The target is mesaconyl-CoA hydratase.

Target sequence: MTHGLGRFYEDFQVGDVYHHPWGRTVTQADNVWFSLLTLATNPIHFDAGYAARTEFGRPLVNSCFTLSLVTGLSVADLSQNAVNLGWDQVRLPHPVFEGDTLYARSEVVDKRESRSRPGMGIVRVKTTGYNQDGVVVIEFFRTILVYKREASPRTLPAARGPAPGS

Starting minibinder: MTRAQREALAQLAQARRNVAAIAPKLSPEERRELRAQIDAAEREVRRNPNLRLQGSLVERPEQKRAELTIYLEPVR

This is the structural model for those sequences.
């Protein structure tokens, strides 16, 4: 148990599967705002008239939003004490629509010491995002550089001072 | 019911579904223990309107077990 500090490198074991506790419903506001904020101007995401004429018949959720959301569903379990090294093999086997609720699970597929950063280790996970019907909508690998417990800013004396009162 | 309570109860409902999804891999004793933990957390959330859920169900194949790392923390 990590006592609320999140997980450190030592806490991961290859083969462990984390079933993340959050479910998040994707809304029209999410899809439109994210698409326009990030200049993803394909009308399939935000023009319902255009989307109605496509094979989907309704607005398609931005795939980068889905990647961001599903990564976010995993953060509390995987990356409270980490920085990202990369995502790879991102696959989108099923479309996401507004109103879908997304969930995720992550499997630890590799872990190793970092030669250049001895206070940290490298963990690779496969994350699977799925909808309310259990249909997989996204899969990807994610590689994180994770602090060891004794080297983390969270466990050093300065990081453990009392929180300021309001 | 507060927003914090609704969110925590929704997360506990998902934890219950996750336990159900892996139940065939679990002993009857493990199922009871996991469900009891979820039930206890639900009772605490209903009693205390300012708690948030943190944690997840973890399968650990090397140890041939599953565990809940659920804990409640104050909001704000």
């Amino acid at each position: 148990m990590t006592h609320g500090l999140g997980r450190f490198y030592e806490d991961f074991q290859v083969g462990d599967v984390y079933h993340h506790p959050w479910g998040r419903t994707v809304t029209q506001a999410d899809n439109v705002w994210f698409s326009l904020l990030t200049l993803a101007t394909n009308p399939i995401h935000f023009d319902a008239g255009y989307a109605a004429r496509t094979e989907f018949g309704r607005p398609l959720v931005n795939s980068c939003f889905t990647l961001s959301l599903v990564t976010g569903l995993s953060v509390a379990d995987l990356s409270q004490n980490a920085v990202n090294l990369g995502w790879d093999q991102v696959r989108l086997p099923h479309p996401v629509f507004e109103g879908d609720t997304l969930y995720a699970r992550s499997e630890v597929v590799d872990k190793r010491e970092s030669r250049s950063r001895p206070g940290m280790g490298i963990v690779r996970v496969k994350t699977t995002g799925y909808n309310q019907d259990g249909v997989v909508v996204i899969e990807f690998f994610r590689t994180i550089l994770v602090y060891k417990r004794e080297a983390s800013p969270r466990t050093l004396p300065a990081a453990r001072g009392p929180a300021p009162g309001s | 019911m507060t927003r914090a309570q609704r969110e925590a109860l929704a997360q506990l409902a998902q934890a219950r579904r996750n336990v159900a999804a892996i139940a065939p891999k679990l002993s009857p004793e493990e199922r009871r223990e996991l469900r009891a933990q979820i039930d206890a957390a639900e009772r605490e959330v209903r009693r205390n309107p300012n708690l948030r859920l943190q944690g997840s169900l973890v399968e650990r194949p090397e140890q041939k077990r599953a565990e809940l790392t659920i804990y409640l923390e104050p909001v704000r």

Every structure and binding outcome described here is a computed prediction, and none comes from an experiment.

The starting design serves as the reference until a candidate improves on it. The first candidate, P61V, is predicted to bind far worse. Binder Pro61 follows the first strand and rests against target Gly15, whereas the valine variant has no reliably modelled position on the target. Proline restricts the backbone, so it may hold the end of the strand in a shape that fits.

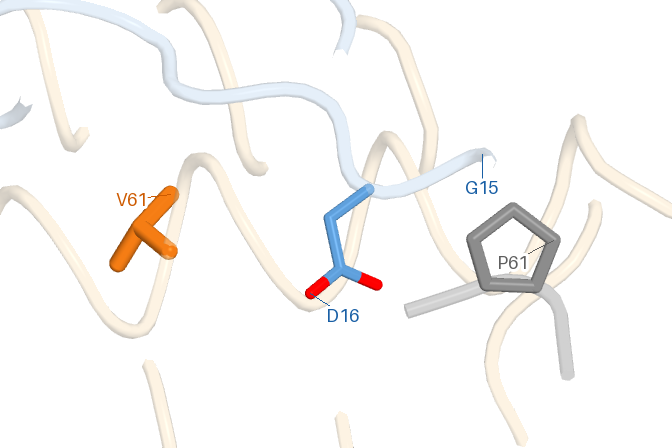
P61V laid onto the earlier design's pose near target Gly15 and Asp16, with the old side chain gray, the new one orange and target residues blue. These views use one predicted model apiece and draw its polar contacts as dashes; the discussion ignores those that don't recur across predictions.

In the same loop, E62I leaves predicted binding about the same. The binder's glutamate only grazes target Gln13 and Val14, while isoleucine packs against Gln13. A little nonpolar contact with this polar residue apparently adds nothing, and the reference stays.

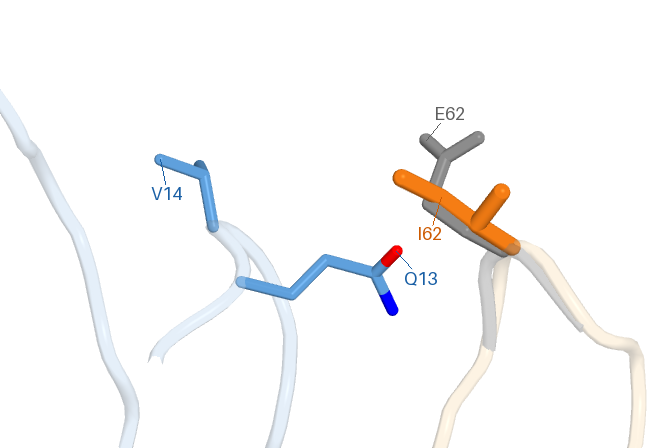
E62I with target Gln13 and Val14.

The combination Q14M/G55D/L57I/Q63L is predicted to destabilize the complex severely. In the reference, binder Gln14 lies against target Tyr103, and Leu57 packs on target His19 while pairing with its backbone. Binder Gly55 skims target Pro21 and Asp77, and binder Gln63 skims target Gln13. The candidate cannot be placed with confidence. An aspartate beside Asp77 could be repelled, and isoleucine's branching could disturb the fit at His19, but no single mutation can be blamed.

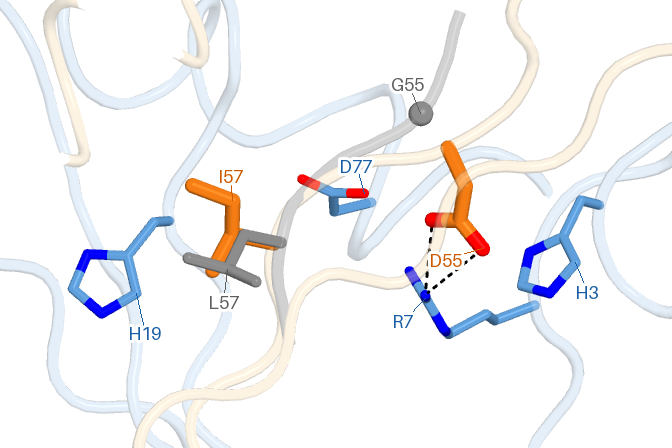
L57I and G55D with target His3, Arg7, His19 and Asp77.

R17H/S56G/R60A/T69N is also predicted to bind far worse, with no dependable arrangement of the two chains. Binder Arg17 has only slight contact with target Tyr103, but the other mutations alter polar anchors: Ser56 hydrogen-bonds to target Asp77, Arg60 forms a salt bridge with target Asp16, and Thr69 hydrogen-bonds to target Arg7. Glycine and alanine cannot make such side-chain bonds, which may explain the loss, although the individual effects are unresolved.

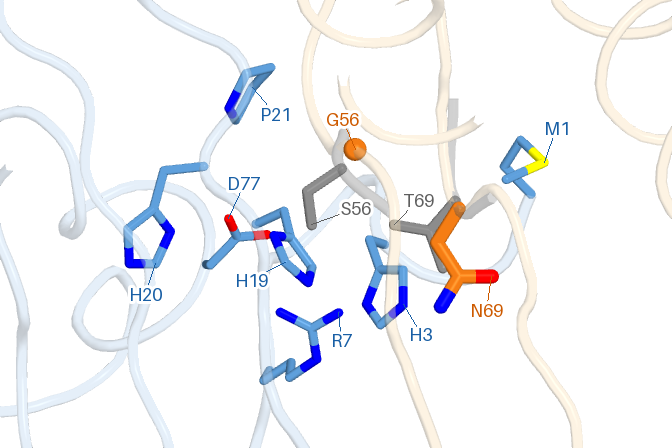
S56G and T69N amid target residues including Arg7, Pro21 and Asp77.

Q11F, in the first helix, is predicted to stabilize the complex and becomes the reference. The binder's glutamine lies against target Trp22, while phenylalanine settles on the neighboring Pro21, whose ring plausibly suits a nonpolar partner. Other contacts shift too. Binder Gln14 reaches Pro21, Val58 meets target Asp16, and Ser56 trades its hydrogen bond to target Asp77 for one to Arg7. Binder Glu59 and Pro61 lose their packing on target Val17 and Gly15, respectively.

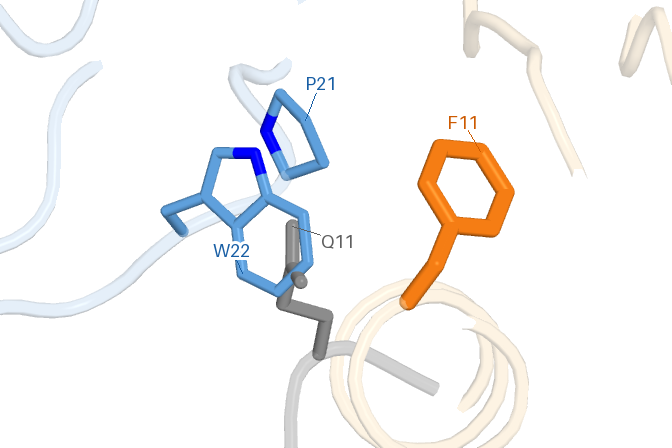
Q11F with target Pro21 and Trp22.

With E7R/R17F/R60V/Y71F, the binder is predicted to bind worse. Its position 7 merely brushes target Trp22 before and after, and position 17 has no lasting contact in either form. Valine at 60 gives up the salt bridge to target Asp16. Phenylalanine at 71 still packs on target His3 but lacks the hydroxyl that bonds to the backbone of target Met1. Binder Pro61 also leaves target Val17, while Phe11 gains contact with Trp22. The lost polar bonds are plausible causes, though neither is tested alone.

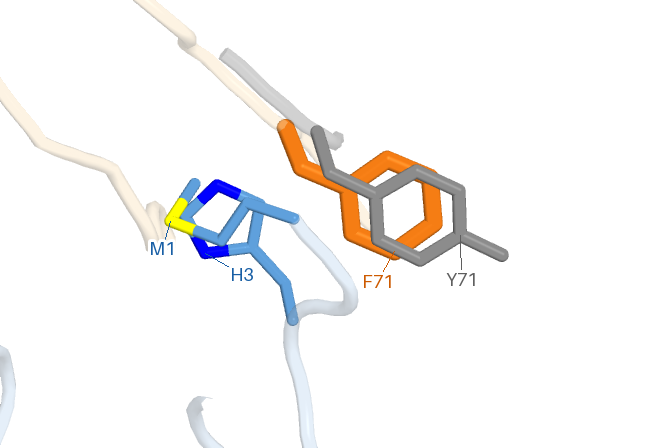
Y71F with target Met1 and His3.

V58A is predicted to destabilize the complex. In the binder's first strand, valine packs on target Asp16 and Tyr18, while alanine reaches only Tyr18. New contacts of binder Phe11 with target Trp22 and binder Tyr71 with target Gly4 do not compensate. Valine probably both fills this space better and favors the strand conformation.

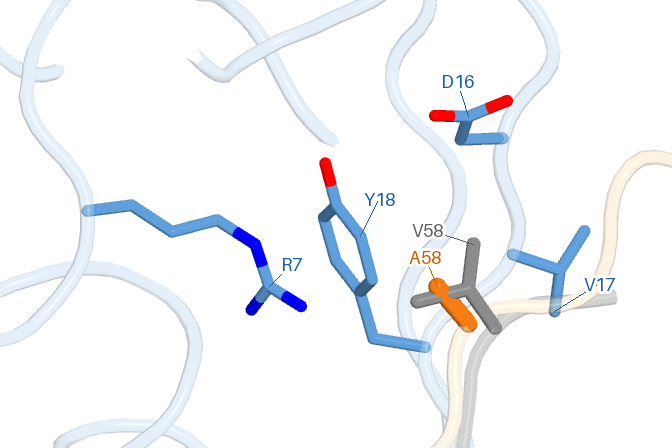
V58A with target Arg7, Asp16, Val17 and Tyr18.

The candidate I22Y is predicted to bind much worse. Binder Ile22, in the first helix, only just reaches target His19, yet tyrosine leaves the complex without a trustworthy model. So light a contact hardly explains the result; the ring may crowd the site or upset the binder's own packing.

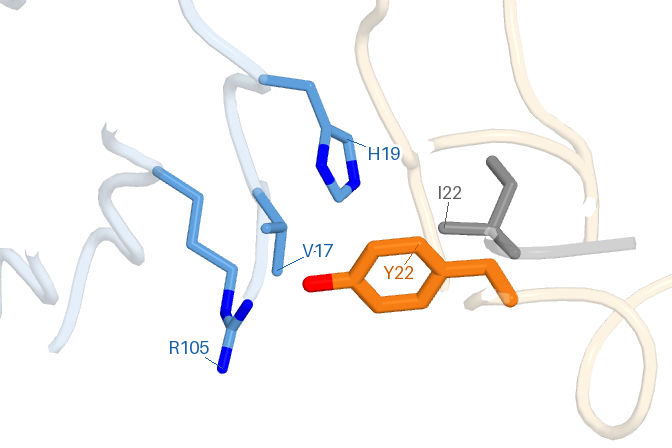
I22Y with target Val17, His19 and Arg105.

E59S makes little difference to predicted binding and is not kept. Like glutamate, serine pairs with the backbone of target Val17 and hydrogen-bonds to target His19, while binder Asn18 gains a bond to target Tyr130. This strand position seems to need neither a long side chain nor a charge.

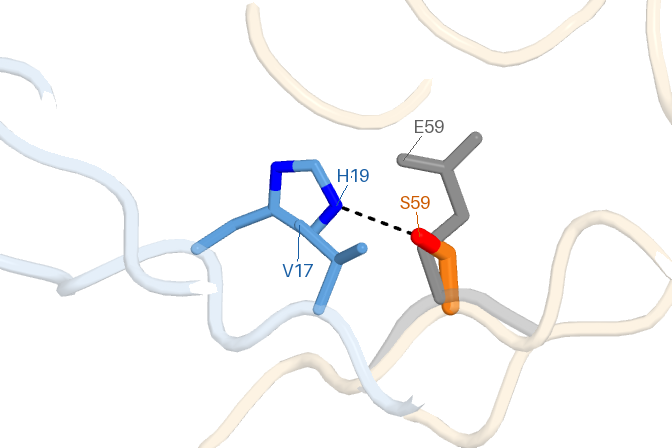
E59S with target Val17 and His19.

K25R is predicted to bind better and joins Q11F in the reference. Neither lysine nor arginine at this position in the first helix keeps up any contact with the target, so the contacts leave the gain unexplained.

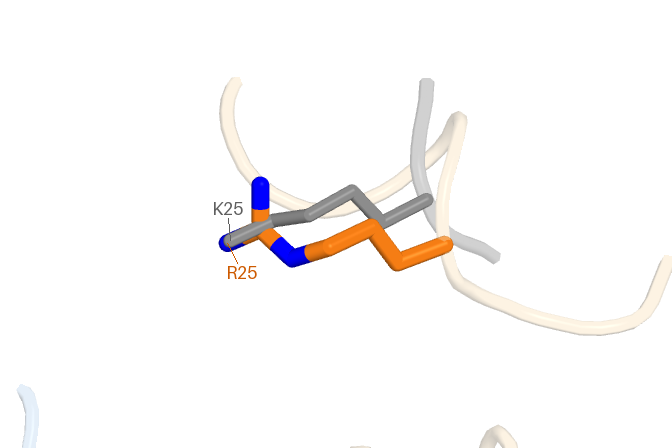
K25R, with no target residue close enough to be drawn.

The set F11M/Q14N/G55S/Y71I is predicted to stabilize the complex, and all four mutations pass into the reference. Methionine at 11 covers target Pro21 and Trp22, as phenylalanine does in the preceding reference. The shorter asparagine at 14 stays against target Tyr103 and replaces packing on Pro21 with a hydrogen bond to its backbone. Serine at 55, like glycine, only skims Pro21, and isoleucine at 71 retains target His3 while losing Met1. Binder Asn18 and Ser56 gain hydrogen bonds to target Tyr130 and Asp77, respectively. The added bonds may help, but the Tyr130 bond also appears with E59S without benefit, and the credit belongs to the set as a whole.

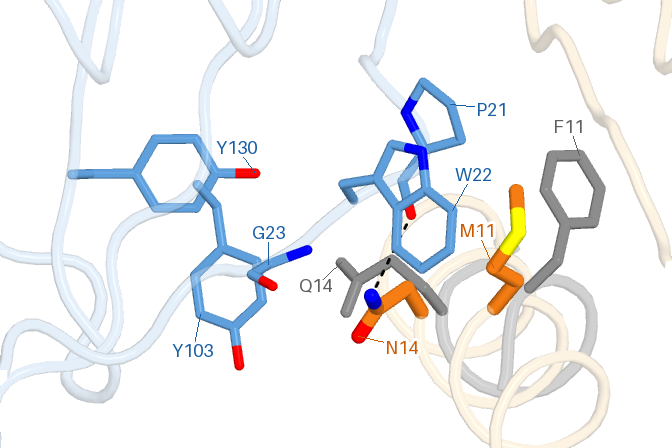
Q14N and F11M with target Pro21, Trp22, Gly23, Tyr103 and Tyr130.

For R31Q, predicted binding is essentially unchanged, and the reference stands. Both side chains, in the binder's second helix, lack sustained contact with the target, so the positive charge here appears dispensable.

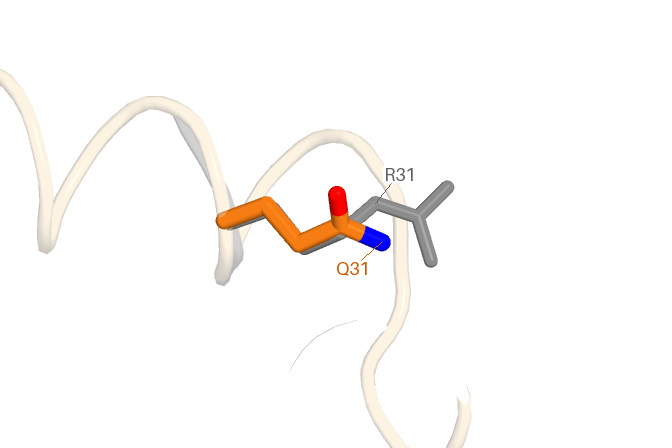
R31Q, with no target residue near enough to show.

E29A removes a negative charge from the same helix and has no appreciable effect on predicted stability. Neither glutamate nor alanine engages the target, and the mutation is set aside.

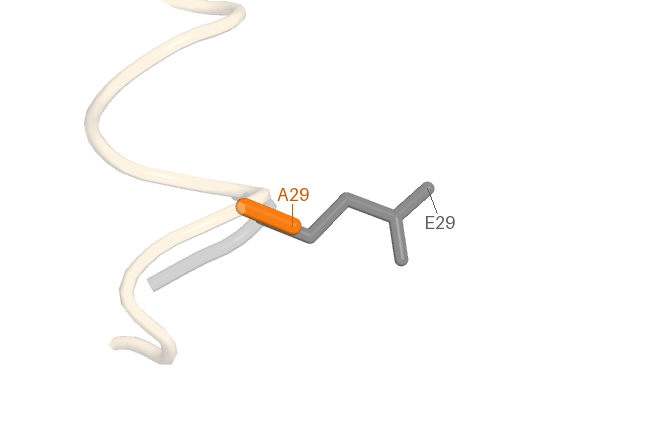
E29A, with no target residue within drawing range.

Near the binder's amino terminus, T2S is predicted to bind about as well as the reference and is not adopted. Both residues carry a hydroxyl, and neither holds a contact with the target.

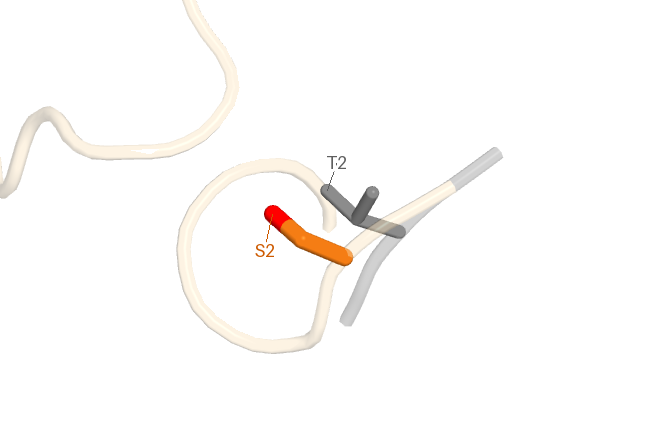
T2S, with no target residue close enough to appear.

P61I is predicted to destabilize the complex greatly. Binder Pro61 now packs on target Val17, but with isoleucine no convincing bound arrangement emerges. The parallel with P61V suggests that a branched nonpolar side chain cannot substitute for proline's ring and backbone constraint.

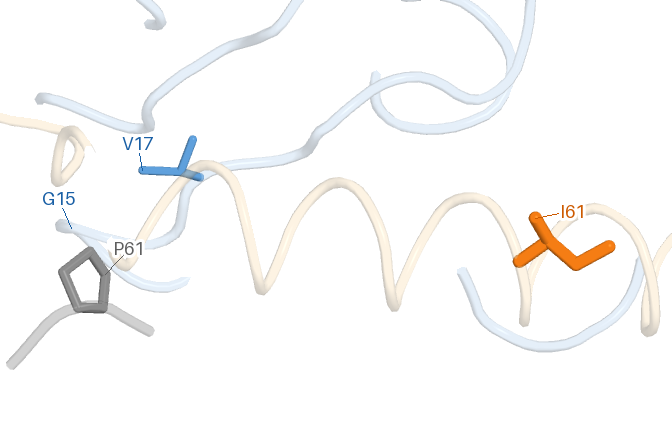
P61I laid onto the earlier design's pose, with target Gly15 and Val17.

I22H is predicted to bind far worse. Binder Ile22 packs against target His19 in the current reference, whereas the histidine variant's placement is uncertain. Histidine and tyrosine both bring flat rings with polar groups, so this position probably needs an aliphatic shape, whether for the interface or for the binder's fold.

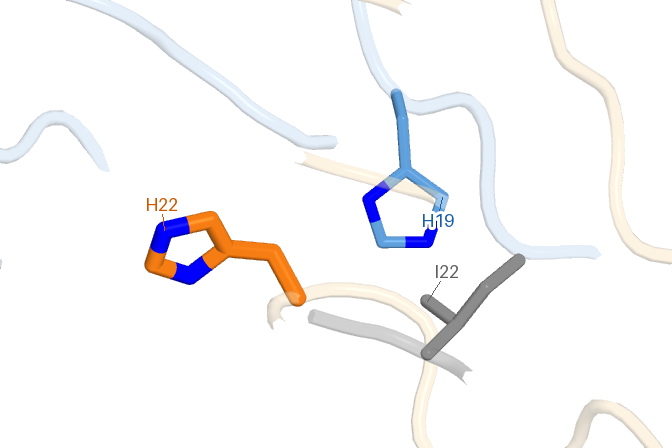
I22H laid onto the earlier design's pose, with target His19.

The best design overall carries Q11M/Q14N/K25R/G55S/Y71I. It is predicted to bind far better than the starting design, with a confidently modelled interface.

Final sequence: MTRAQREALAMLANARRNVAAIAPRLSPEERRELRAQIDAAEREVRRNPNLRLQSSLVERPEQKRAELTIILEPVR

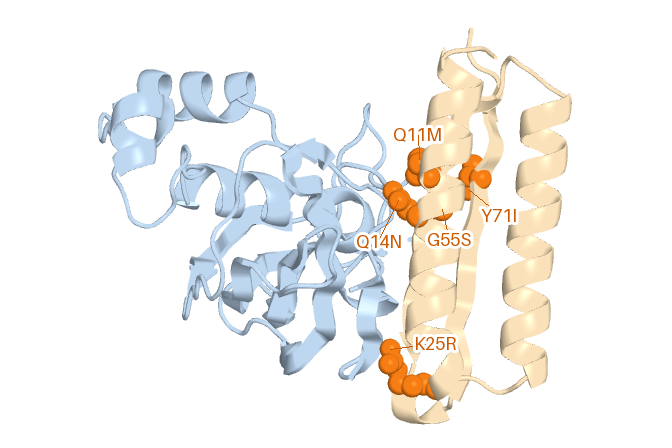
The final complex, with the target pale blue, the binder pale orange and side chains that differ from the start as orange spheres.

The predictions favor a binder that pairs its strand with the target's, through the backbones of binder Leu57 and residue 59 with target His19 and Val17. Along that strand, they favor valine over alanine at 58, against target Asp16 and Tyr18, and accept glutamate or serine at 59. The best model also keeps binder Ser56 bonded to target Arg7 and Asp77, and binder Arg60 paired with target Asp16, although these are changed only in combinations. Binder Ile71 covers target His3.

On the binder's first helix, the predictions favor a sizeable nonpolar residue at 11, over target Pro21 and Trp22. In the best model, binder Asn14 and Asn18 supply amides that bond to the backbone of target Pro21 and to Tyr130, while binder Arg17 rests on target Tyr103. Arginine is preferred to lysine at 25, for unclear reasons, and the mutations at binder positions 2, 29, 31 and 62 offer no predicted gain. Above all, the predictions argue against replacing binder Pro61 with a branched residue or putting a polar aromatic ring in place of binder Ile22.